# Editing a nanobody against mouse Fgd5

Our target came from mouse FYVE, RhoGEF and PH domain-containing protein 5 (Fgd5): RALVIAQELLSSEKAYVQMLQHLSLDFHGAVLRALENVEQEGREPLAQEELRQGLRELPAICDLHQGILESLEQRLGDCGEGQPQVADIFLAREQEFEHHAAHILQFDRYLGLLAESCLLSPRLATTVREFEQSSQGGGQSMKHRMLRVVQRLFQYQVLLTDYLNNLCPDSAEYDNTQSALTLISKVTDRANES

Our starting binder was a nanobody: QLQLVETGGGLVKPGGSLRLSCVVSGFTFSRYWMAWVRQAPGKELEWVSSISSGGSYTYYEDSVKGRFTISTDNAKNTLYLQMSSLKPEDTAVYYCARESIYDRTLPEYFDHWGQGTQVTVSS

Predicted structure:
């Protein structure tokens, strides 16, 4: 029922935050260090500078999802109540979801910058390959792993649609969940505008 | 019953083209991201392309970008991969897969897989 799906939203958000922390703290740190160790007098390629700048945007996405996770834990940590209320957690964060829209718009660009930077820097290419091999990510390209950042909003659409279908149509949570789905669709559609 | 069935593989010369199809049943096709994943002989699984639910966003691994096109036909519950300018490096078994709502690594990032279809690019 609705509570089971809300708990699935919580558990999947927890896993997603762990992934974002891994990318934000471990991978980005390693990439930034590899880029700083290039001792070139004004020879840093534009692709590497743009990649560095783009990577600094992920902390805001991580902070957004940490806030969502904390709110979900509070709402669903109280047991025994009849109807979950989680949709407003998303409604309160419309402006923060702008960081997701910006990332979706720039995703192919960032992946191209990473690939180009790896061609120009054997150290960076080694760093990326080692990261791909060092964790449970064996065989998964870094491009595909970074796509996960884009995919979460679409995963919310699946989860919130299933949640909605298990709510009483007369309830306030039903109306709020419809509004949350509209918000998330607006964010993903804005990224599609070009 | 959930099924993904790939067709369209075969032998093709370098520079040639193939279109892979994946007919899907047992779930609401348009609600999920779908992907093509390949495995070359002696290599690990490699993600090739993904398409968002509804079809608005397409993504490609760098080695195939500009040569391959992923698409869907929701009325037929069919996922396609149009491959052109094929190279010997594209030789692999190609799998159709549905993307999970959970963040996992390969192969668990995909919760349902087809049986695969062989593509061989050779003189």
């Amino acid at each position: 029922r609705a509570l089971v799906i809300a708990q699935e939203l919580l558990s999947s958000e927890k896993a997603y935050v762990q992934m974002l922390q891994h990318l934000s703290l471990d991978f980005h740190g390693a990439v930034l260090r590899a880029l700083e160790n290039v001792e070139q007098e004004g020879r840093e390629p534009l692709a590497q500078e743009e990649l560095r700048q783009g990577l600094r945007e992920l902390p805001a996405i991580c902070d957004l999802h940490q806030g969502i996770l904390e709110s979900l834990e509070q709402r669903l940590g109280d047991c025994g109540e009849g109807q979950p209320q989680v949709a407003d957690i998303f409604l309160a964060r419309e402006q923060e979801f702008e960081h997701h829209a910006a990332h979706i718009l720039q995703f192919d660009r960032y992946l191209g910058l990473l690939a180009e930077s790896c061609l120009l820097s054997p150290r960076l290419a080694t760093t990326v390959r080692e990261f791909e091999q060092s964790s449970q990510g064996g065989g998964q390209s870094m491009k595909h792993r970074m796509l996960r950042v884009v995919q979460r909003l679409f995963q919310y659409q699946v989860l919130l649609t299933d949640y909605l279908n298990n709510l009483c149509p007369d309830s306030a949570e039903y109306d709020n969940t419809q509004s949350a789905l509209t918000l998330i669709s607006k964010v993903t559609d804005r990224a599609n505008e070009s | 019953q959930l099924q993904l069935v790939e067709t369209g593989g075969g032998l093709v010369k370098p520079g040639g083209s193939l279109r892979l199809s994946c007919v899907v049943s047992g779930f609401t096709f348009s609600r999920y991201w779908m992907a093509w994943v390949r495995q070359a002989p002696g290599k690990e699984l490699e993600w090739v392309s993904s398409i968002s639910s509804g079809g608005s966003y397409t993504y490609y691994e760098d080695s195939v970008k500009g040569r391959f096109t992923i698409s869907t036909d929701n009325a037929k519950n069919t996922l396609y991969l149009q491959m052109s300018s094929l190279k010997p490096e594209d030789t692999a078994v190609y799998y159709c897969a549905r993307e999970s709502i959970y963040d996992r690594t390969l192969p668990e990032y995909f919760d349902h897989w087809g049986q695969g279809t062989q593509v061989t690019v050779s003189s």

The site was mostly helical, with hydrophobic target residues such as Leu147, Phe154 and Val158 among charged ones such as Lys143, Arg148 and Asp162. The nanobody met it with its framework and all three binding loops, CDR1 to CDR3. Numbering is sequential along each chain, with no antibody scheme.

Every structure and outcome here was computed, and none was measured. Each trial edited the best design so far, the template, and was judged against it.

## Trial 1: R31K and P107D

In CDR1, Arg31 formed a salt bridge with target Asp162, while Pro107 in CDR3 had no lasting partner. Together, the edits were predicted to be advantageous, and both entered the template. Lys31 kept the bridge and leaned on target Val158, and Asp107 grazed target Gly138. Binder Glu99 also gained bonds to target His144 and Arg148, so part of the benefit may have been indirect.

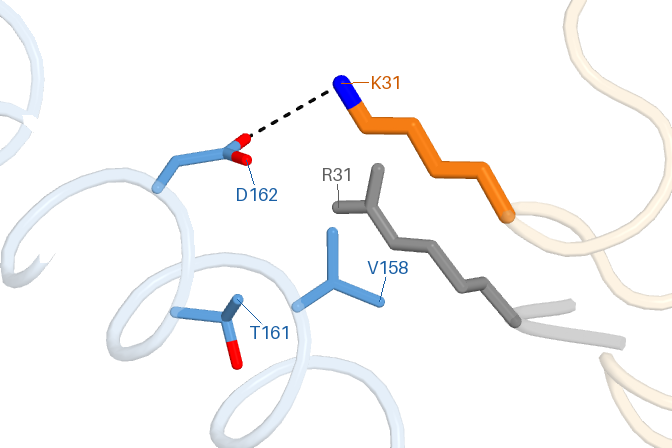
R31K near target Val158, Thr161 and Asp162, with the old side chain gray, the new one orange and target residues blue. Only one of the repeated predictions is pictured each time, with dashes for its possible hydrogen bonds; the discussion ignores those that don't recur across predictions.

## Trial 2: K31R and T105P

Binder Lys31 touched target Val158 and Asp162; binder Thr105 held nothing steadily. This pair was predicted to be damaging and was dropped. Arg31 kept only the salt bridge, Pro105 found no partner, and binder Glu99 lost its new bonds. Either loss might have mattered, as might proline's restriction of the loop.

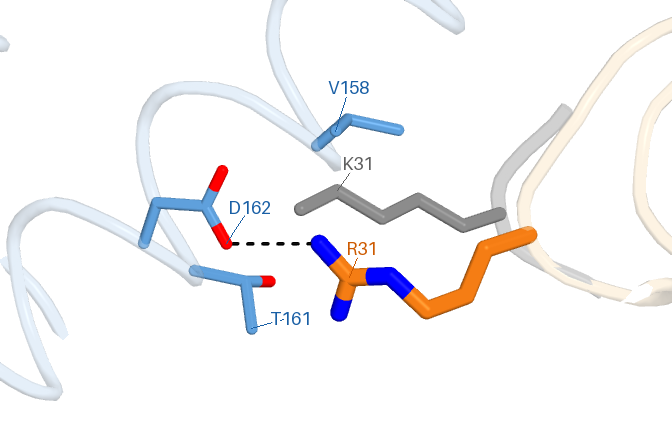
K31R near target Val158, Thr161 and Asp162, with the old binder laid onto the new pose.

## Trial 3: K31R and L106F

Here Lys31, beside target Val158 and Asp162, changed along with binder Leu106, which rested on target Met19. The edits were predicted to be tolerated, without gain, so the template stood. In a shifted pose, Arg31 added a bridge to target Glu8 and Phe106 met target His22. Binder Trp33 and Glu99 lost contacts, perhaps cancelling those additions.

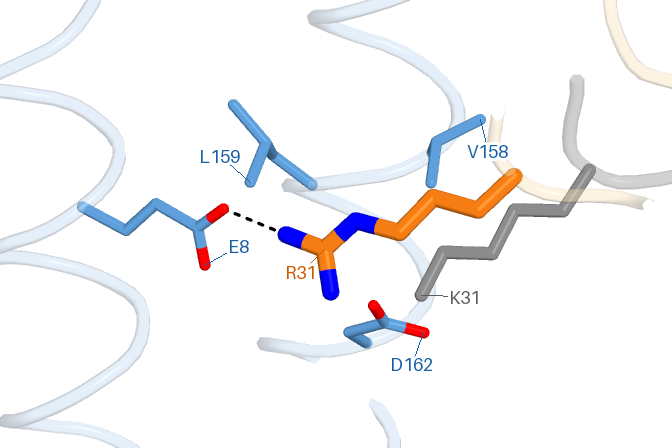
K31R among target Glu8, Val158, Leu159 and Asp162.

## Trial 4: K31R and S100G

Lys31 still lay against target Val158 and Asp162, and the backbone of binder Ser100 hydrogen-bonded to target Gln155. Replacing both was predicted to be slightly advantageous, giving a new template. Arg31 held the bridge and bonded to the backbone of target Val158. Gly100 kept serine's backbone bond, which needs no side chain. Binder Tyr32 and Ile101 regained packing on target Val158 and Leu159, a possible source of the gain.

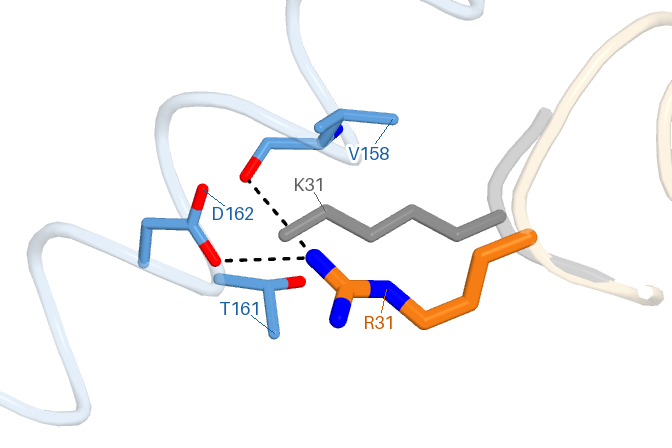
K31R beside target Val158, Thr161 and Asp162, with the old binder superposed on the new pose.

## Trial 5: S50T and G100S

Ser50 in CDR2 only brushed target His144, and binder Gly100 bonded to target Gln155. The prediction was that these edits were probably damaging, and neither was kept. Thr50 reached target Leu147, and Ser100 added a backbone bond to target Arg148. But the pose moved and binder Arg31 lost its bridge to target Asp162, which may have outweighed the local gains.

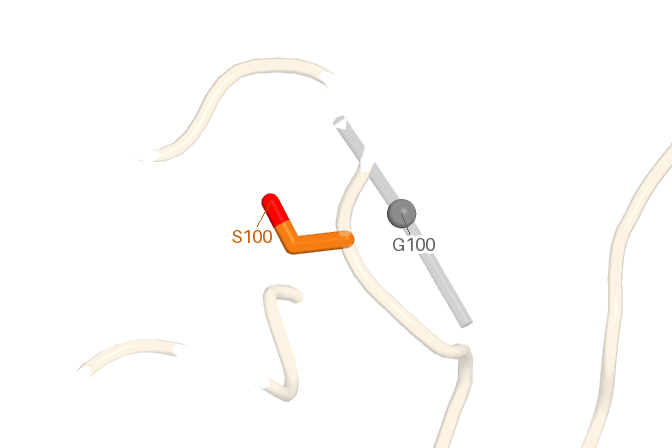
G100S, with no target residue close enough to draw.

## Trial 6: G100P

Now Gly100, with its backbone bond to target Gln155, was replaced alone. Proline was predicted to be slightly advantageous and joined the template. The bond disappeared, yet the pose shifted and binder Tyr102 settled against target Glu8 and Gln155. Proline limits backbone motion, so it may have held CDR3 in a useful shape.

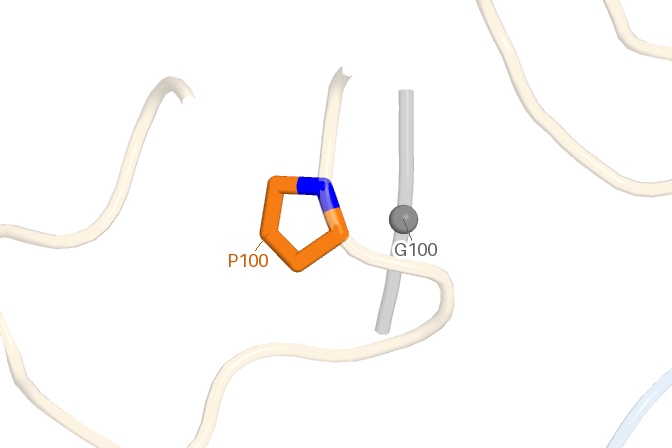
G100P, with no target residue within drawing range.

## Trial 7: S56T and P100S

Binder Ser56 had no regular partner, and Pro100 just grazed target Gln155. The combination was predicted to be damaging, leaving the template unchanged. Thr56 stayed unengaged, while Ser100 restored the backbone bond. Binder Tyr102, however, came away from target Gln155 and Leu159, and that packing may have been worth more.

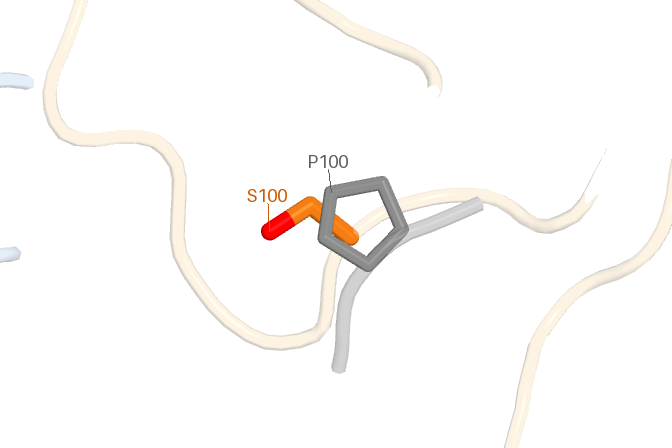
P100S, with no target residue near enough to show.

## Trial 8: P100S and I101F

Next to the lightly engaged Pro100, binder Ile101 touched target Val158 and made a backbone bond to target Gln155. These edits were predicted to be tolerated, but brought no improvement and were set aside. Ser100 skimmed target Arg148, and Phe101 spread across target Gln155, Val158 and Leu159. Its ring plausibly made up for packing that binder Tyr102 again lost.

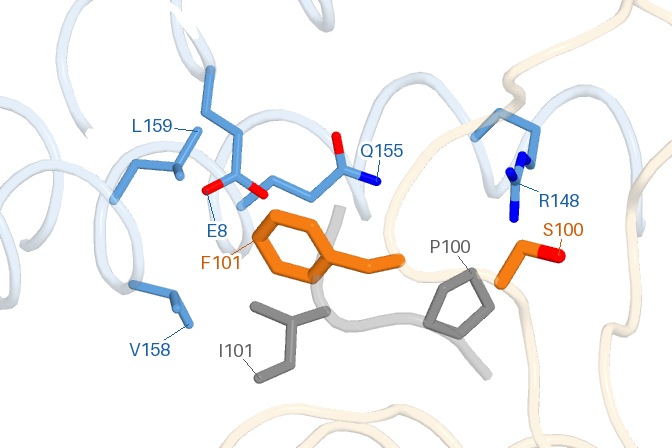
I101F and P100S with target Glu8, Arg148, Gln155, Val158 and Leu159.

## Trial 9: R104N

Binder Arg104 formed a salt bridge with target Glu8. Asparagine here was predicted to be damaging, so arginine stayed. Shorter and uncharged, Asn104 scarcely reached target Ala15. Because this edit came alone, the lost charge pair is a likely explanation, although other contacts changed too.

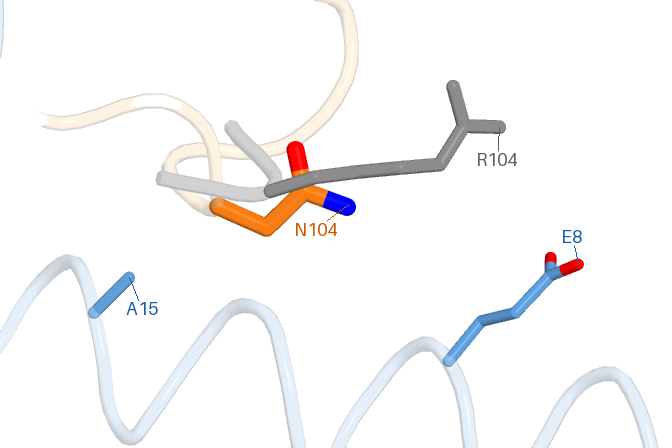
R104N near target Glu8 and Ala15.

## Trial 10: R98K, P100S and Y102W

Binder Tyr102 lay against target Glu8, Ser12, Gln155 and Leu159, whereas Pro100 made little contact and Arg98 none that lasted. Predicted to be damaging, the set was discarded. Lys98 remained unengaged and Ser100 bonded to target Gln155, which Trp102 no longer touched. Binder Asp103 also lost its bridge to target Arg148. The bulkier ring may have disturbed the loop, but it was not tested alone.

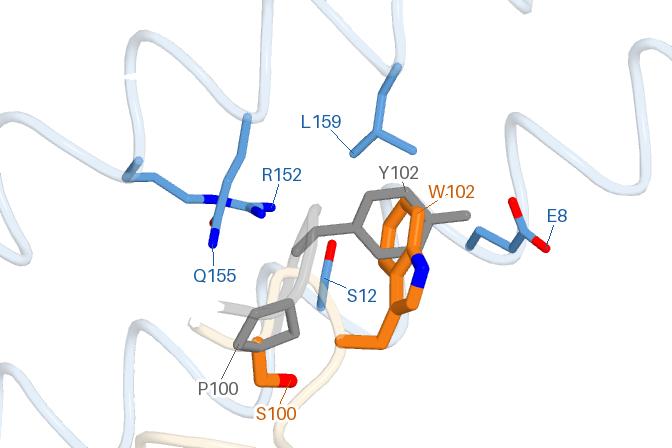
Y102W and P100S with target Glu8, Ser12, Arg152, Gln155 and Leu159.

## Trial 11: P100S and I101L

Binder Pro100 skimmed target Gln155, while Ile101 bonded to that residue and rested on target Val158. The edits were predicted to be damaging and went no further. Ser100 made only faint contact, and Leu101 kept the backbone bond without the packing. Leucine branches farther from the backbone than isoleucine, and perhaps fitted this patch poorly without phenylalanine's breadth to compensate.

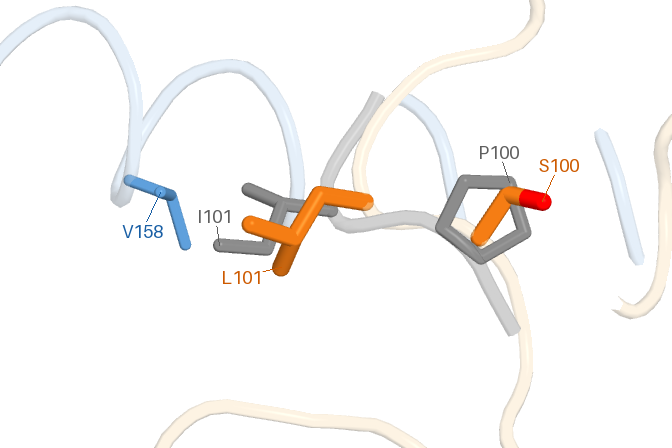
I101L and P100S beside target Val158.

## Trial 12: D103M and L106E

Binder Asp103 paired with target Arg148, and Leu106 sat against target Gln18, Met19 and His22. This exchange was predicted to be slightly advantageous and was carried forward. Met103 traded the bridge for packing on target Ala15, Tyr16 and Arg148. Glu106 retained much of leucine's packing while hydrogen-bonding to target His22 and the Met19 backbone. A flexible hydrophobe and a long polar side chain may each have suited their surroundings, though we cannot divide the credit.

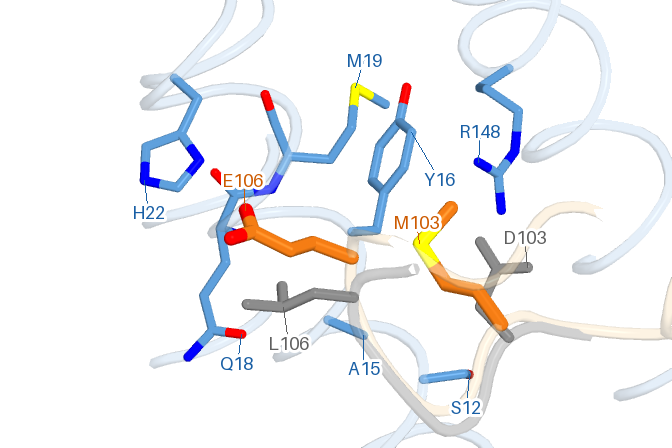
L106E and D103M among target Ala15, Tyr16, Gln18, Met19, His22 and Arg148.

## Trial 13: S53P, K65Y, P100S, I101V and T105S

Framework Lys65 bridged to target Asp108 but sat near the like charge of target Lys143. Binder Ile101 touched target Val158, Pro100 and Thr105 grazed target Gln155 and Ala15 respectively, and Ser53 had no stable partner. The group was predicted to be slightly advantageous, and all were adopted.

Pro53 now met target Phe154. Val101 covered target Gln155, Val158 and Leu159, and its backbone bonded to target Ser12. Ser100 recovered its backbone bond, while Tyr65 and Ser105 made little or no contact. Better hydrophobic packing or relief of charge repulsion could explain the result.

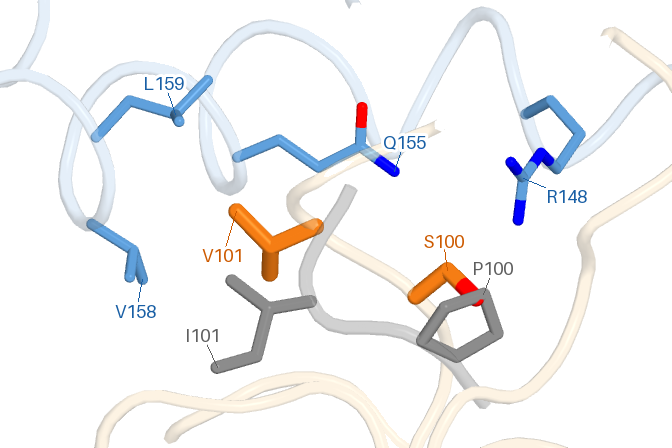
I101V and P100S with target Arg148, Gln155, Val158 and Leu159.

## Trial 14: E108D

Binder Glu108 bonded to target Arg148 through its backbone. Shortening the side chain was predicted to be tolerated, with essentially no change, and the template kept glutamate. The binder's Asp108 made the same bond, which probably explains why length mattered little.

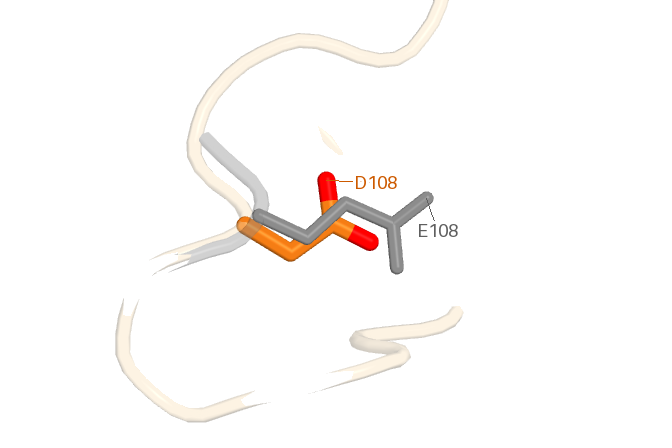
E108D, with no target residue close enough to appear.

## Trial 15: Y65K, V101I and D107H

Binder Val101 engaged target Ser12, Gln155, Val158 and Leu159; Asp107 brushed target Gly137, and Tyr65 had no steady contact. Changing all three was predicted to be damaging, so the template held. His107 touched target Gly138, and Lys65 brought back both its salt bridge and its like-charge neighbour. Ile101 lacked the contacts with target Ser12 and Val158, and binder Tyr57 lost bonds to target Ala191 and Asn192. Any of these drawbacks could have contributed.

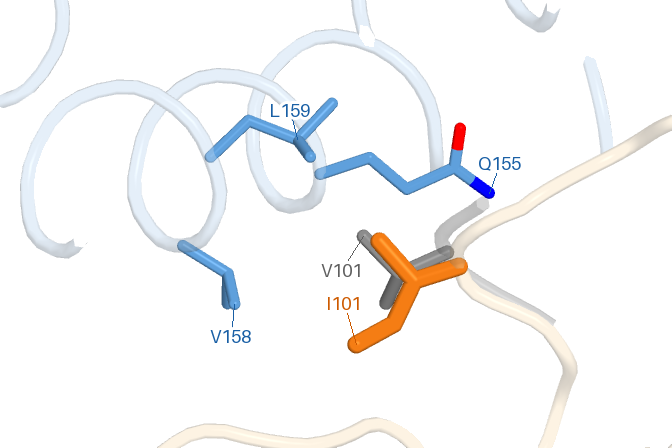
V101I near target Gln155, Val158 and Leu159.

## Trial 16: G54S, Y57H and D107Y

Binder Tyr57 lay on target Ile104, Phe154 and Asn192 and bonded to the target backbone at Ala191 and Asn192. Gly54 had no lasting contact, and Asp107 grazed target Gly137. The edits were predicted to be tolerated, a neutral result, and were not retained. His57 kept the Ala191 bond, Ser54 skimmed target Asn192, and Tyr107 bonded to target Gln136. Packing lost by binder Trp33 and Met103 may have offset the gains.

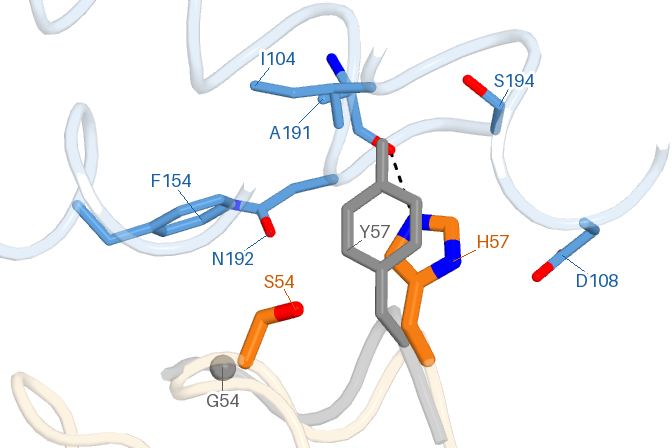
Y57H and G54S with target Ile104, Asp108, Phe154, Ala191, Asn192 and Ser194.

## Trial 17: Y57H, D107Y and E108D

Again binder Tyr57 held the patch around target Phe154 and Asn192, Asp107 brushed target Gly137, and Glu108 bonded to target Arg148. This combination was predicted to be slightly advantageous and became the template. His57 bonded to the backbone of target Ala191 and touched Asn192, while binder Tyr107 and Asp108 made only glancing contacts. New bonds from binder Ser100 to target Arg148 may have helped, but the edited residues' own contacts did not explain the gain.

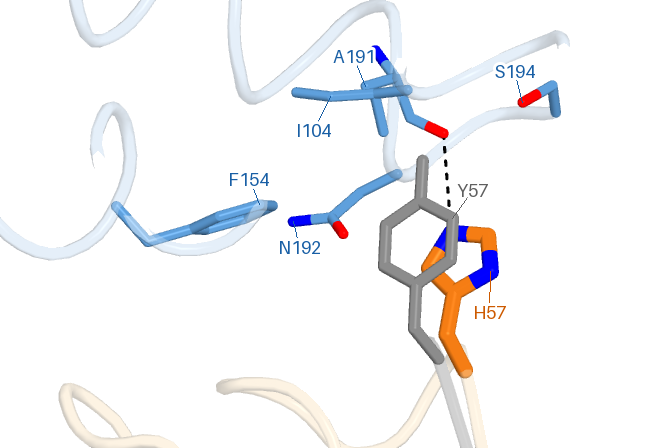
Y57H near target Ile104, Phe154, Ala191, Asn192 and Ser194.

## The edits carried forward

The design from trial 17 was the best overall. It differed from the start by S53P, Y57H, K65Y, I101V, D103M, T105S, L106E, P107Y and E108D. Although most steps were slight, their sum was predicted to be highly advantageous.

Its sequence was: QLQLVETGGGLVKPGGSLRLSCVVSGFTFSRYWMAWVRQAPGKELEWVSSISPGGSHTYYEDSVYGRFTISTDNAKNTLYLQMSSLKPEDTAVYYCARESVYMRSEYDYFDHWGQGTQVTVSS

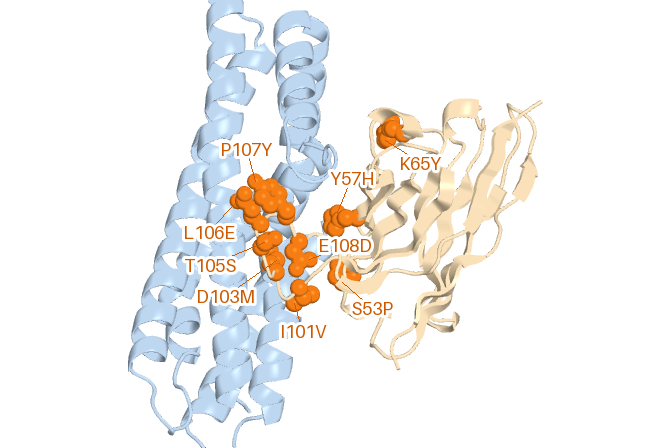
The whole final complex, with the target pale blue, the binder pale orange and side chains that differ from the start as orange spheres.

## What Fgd5 wants from a binder

The predictions favored an aromatic base, with binder Trp33, Trp47, Tyr59, Tyr109 and Phe110 along the target helix from Lys143 to Phe154. Binder Asp62 and Glu99 supplied acids for target Lys143 and Arg148. These positions were never edited, so their importance rests on modelled contacts alone.

In CDR3, the favored design placed a compact, branched valine at 101 against target Val158 and Leu159, tyrosine at 102 near target Glu8, a flexible hydrophobe at 103 against target Ala15 and Tyr16, and glutamate at 106 beside target Gln18 and Met19. In CDR2, it put proline at 53 on target Phe154 and a hydrogen-bonding ring at 57 by target Ala191. Most of these choices arrived in groups, so their separate worth is uncertain.

The predictions argued against replacing binder Arg104 with asparagine and, less directly, against leucine at 101, tryptophan at 102 and proline at 105. Serine at 100 appeared in both better and worse designs, so that choice seems to depend on its neighbours. Above all, the predictions favored judging the interface as a whole, because a new contact at one position often came with a loss at another.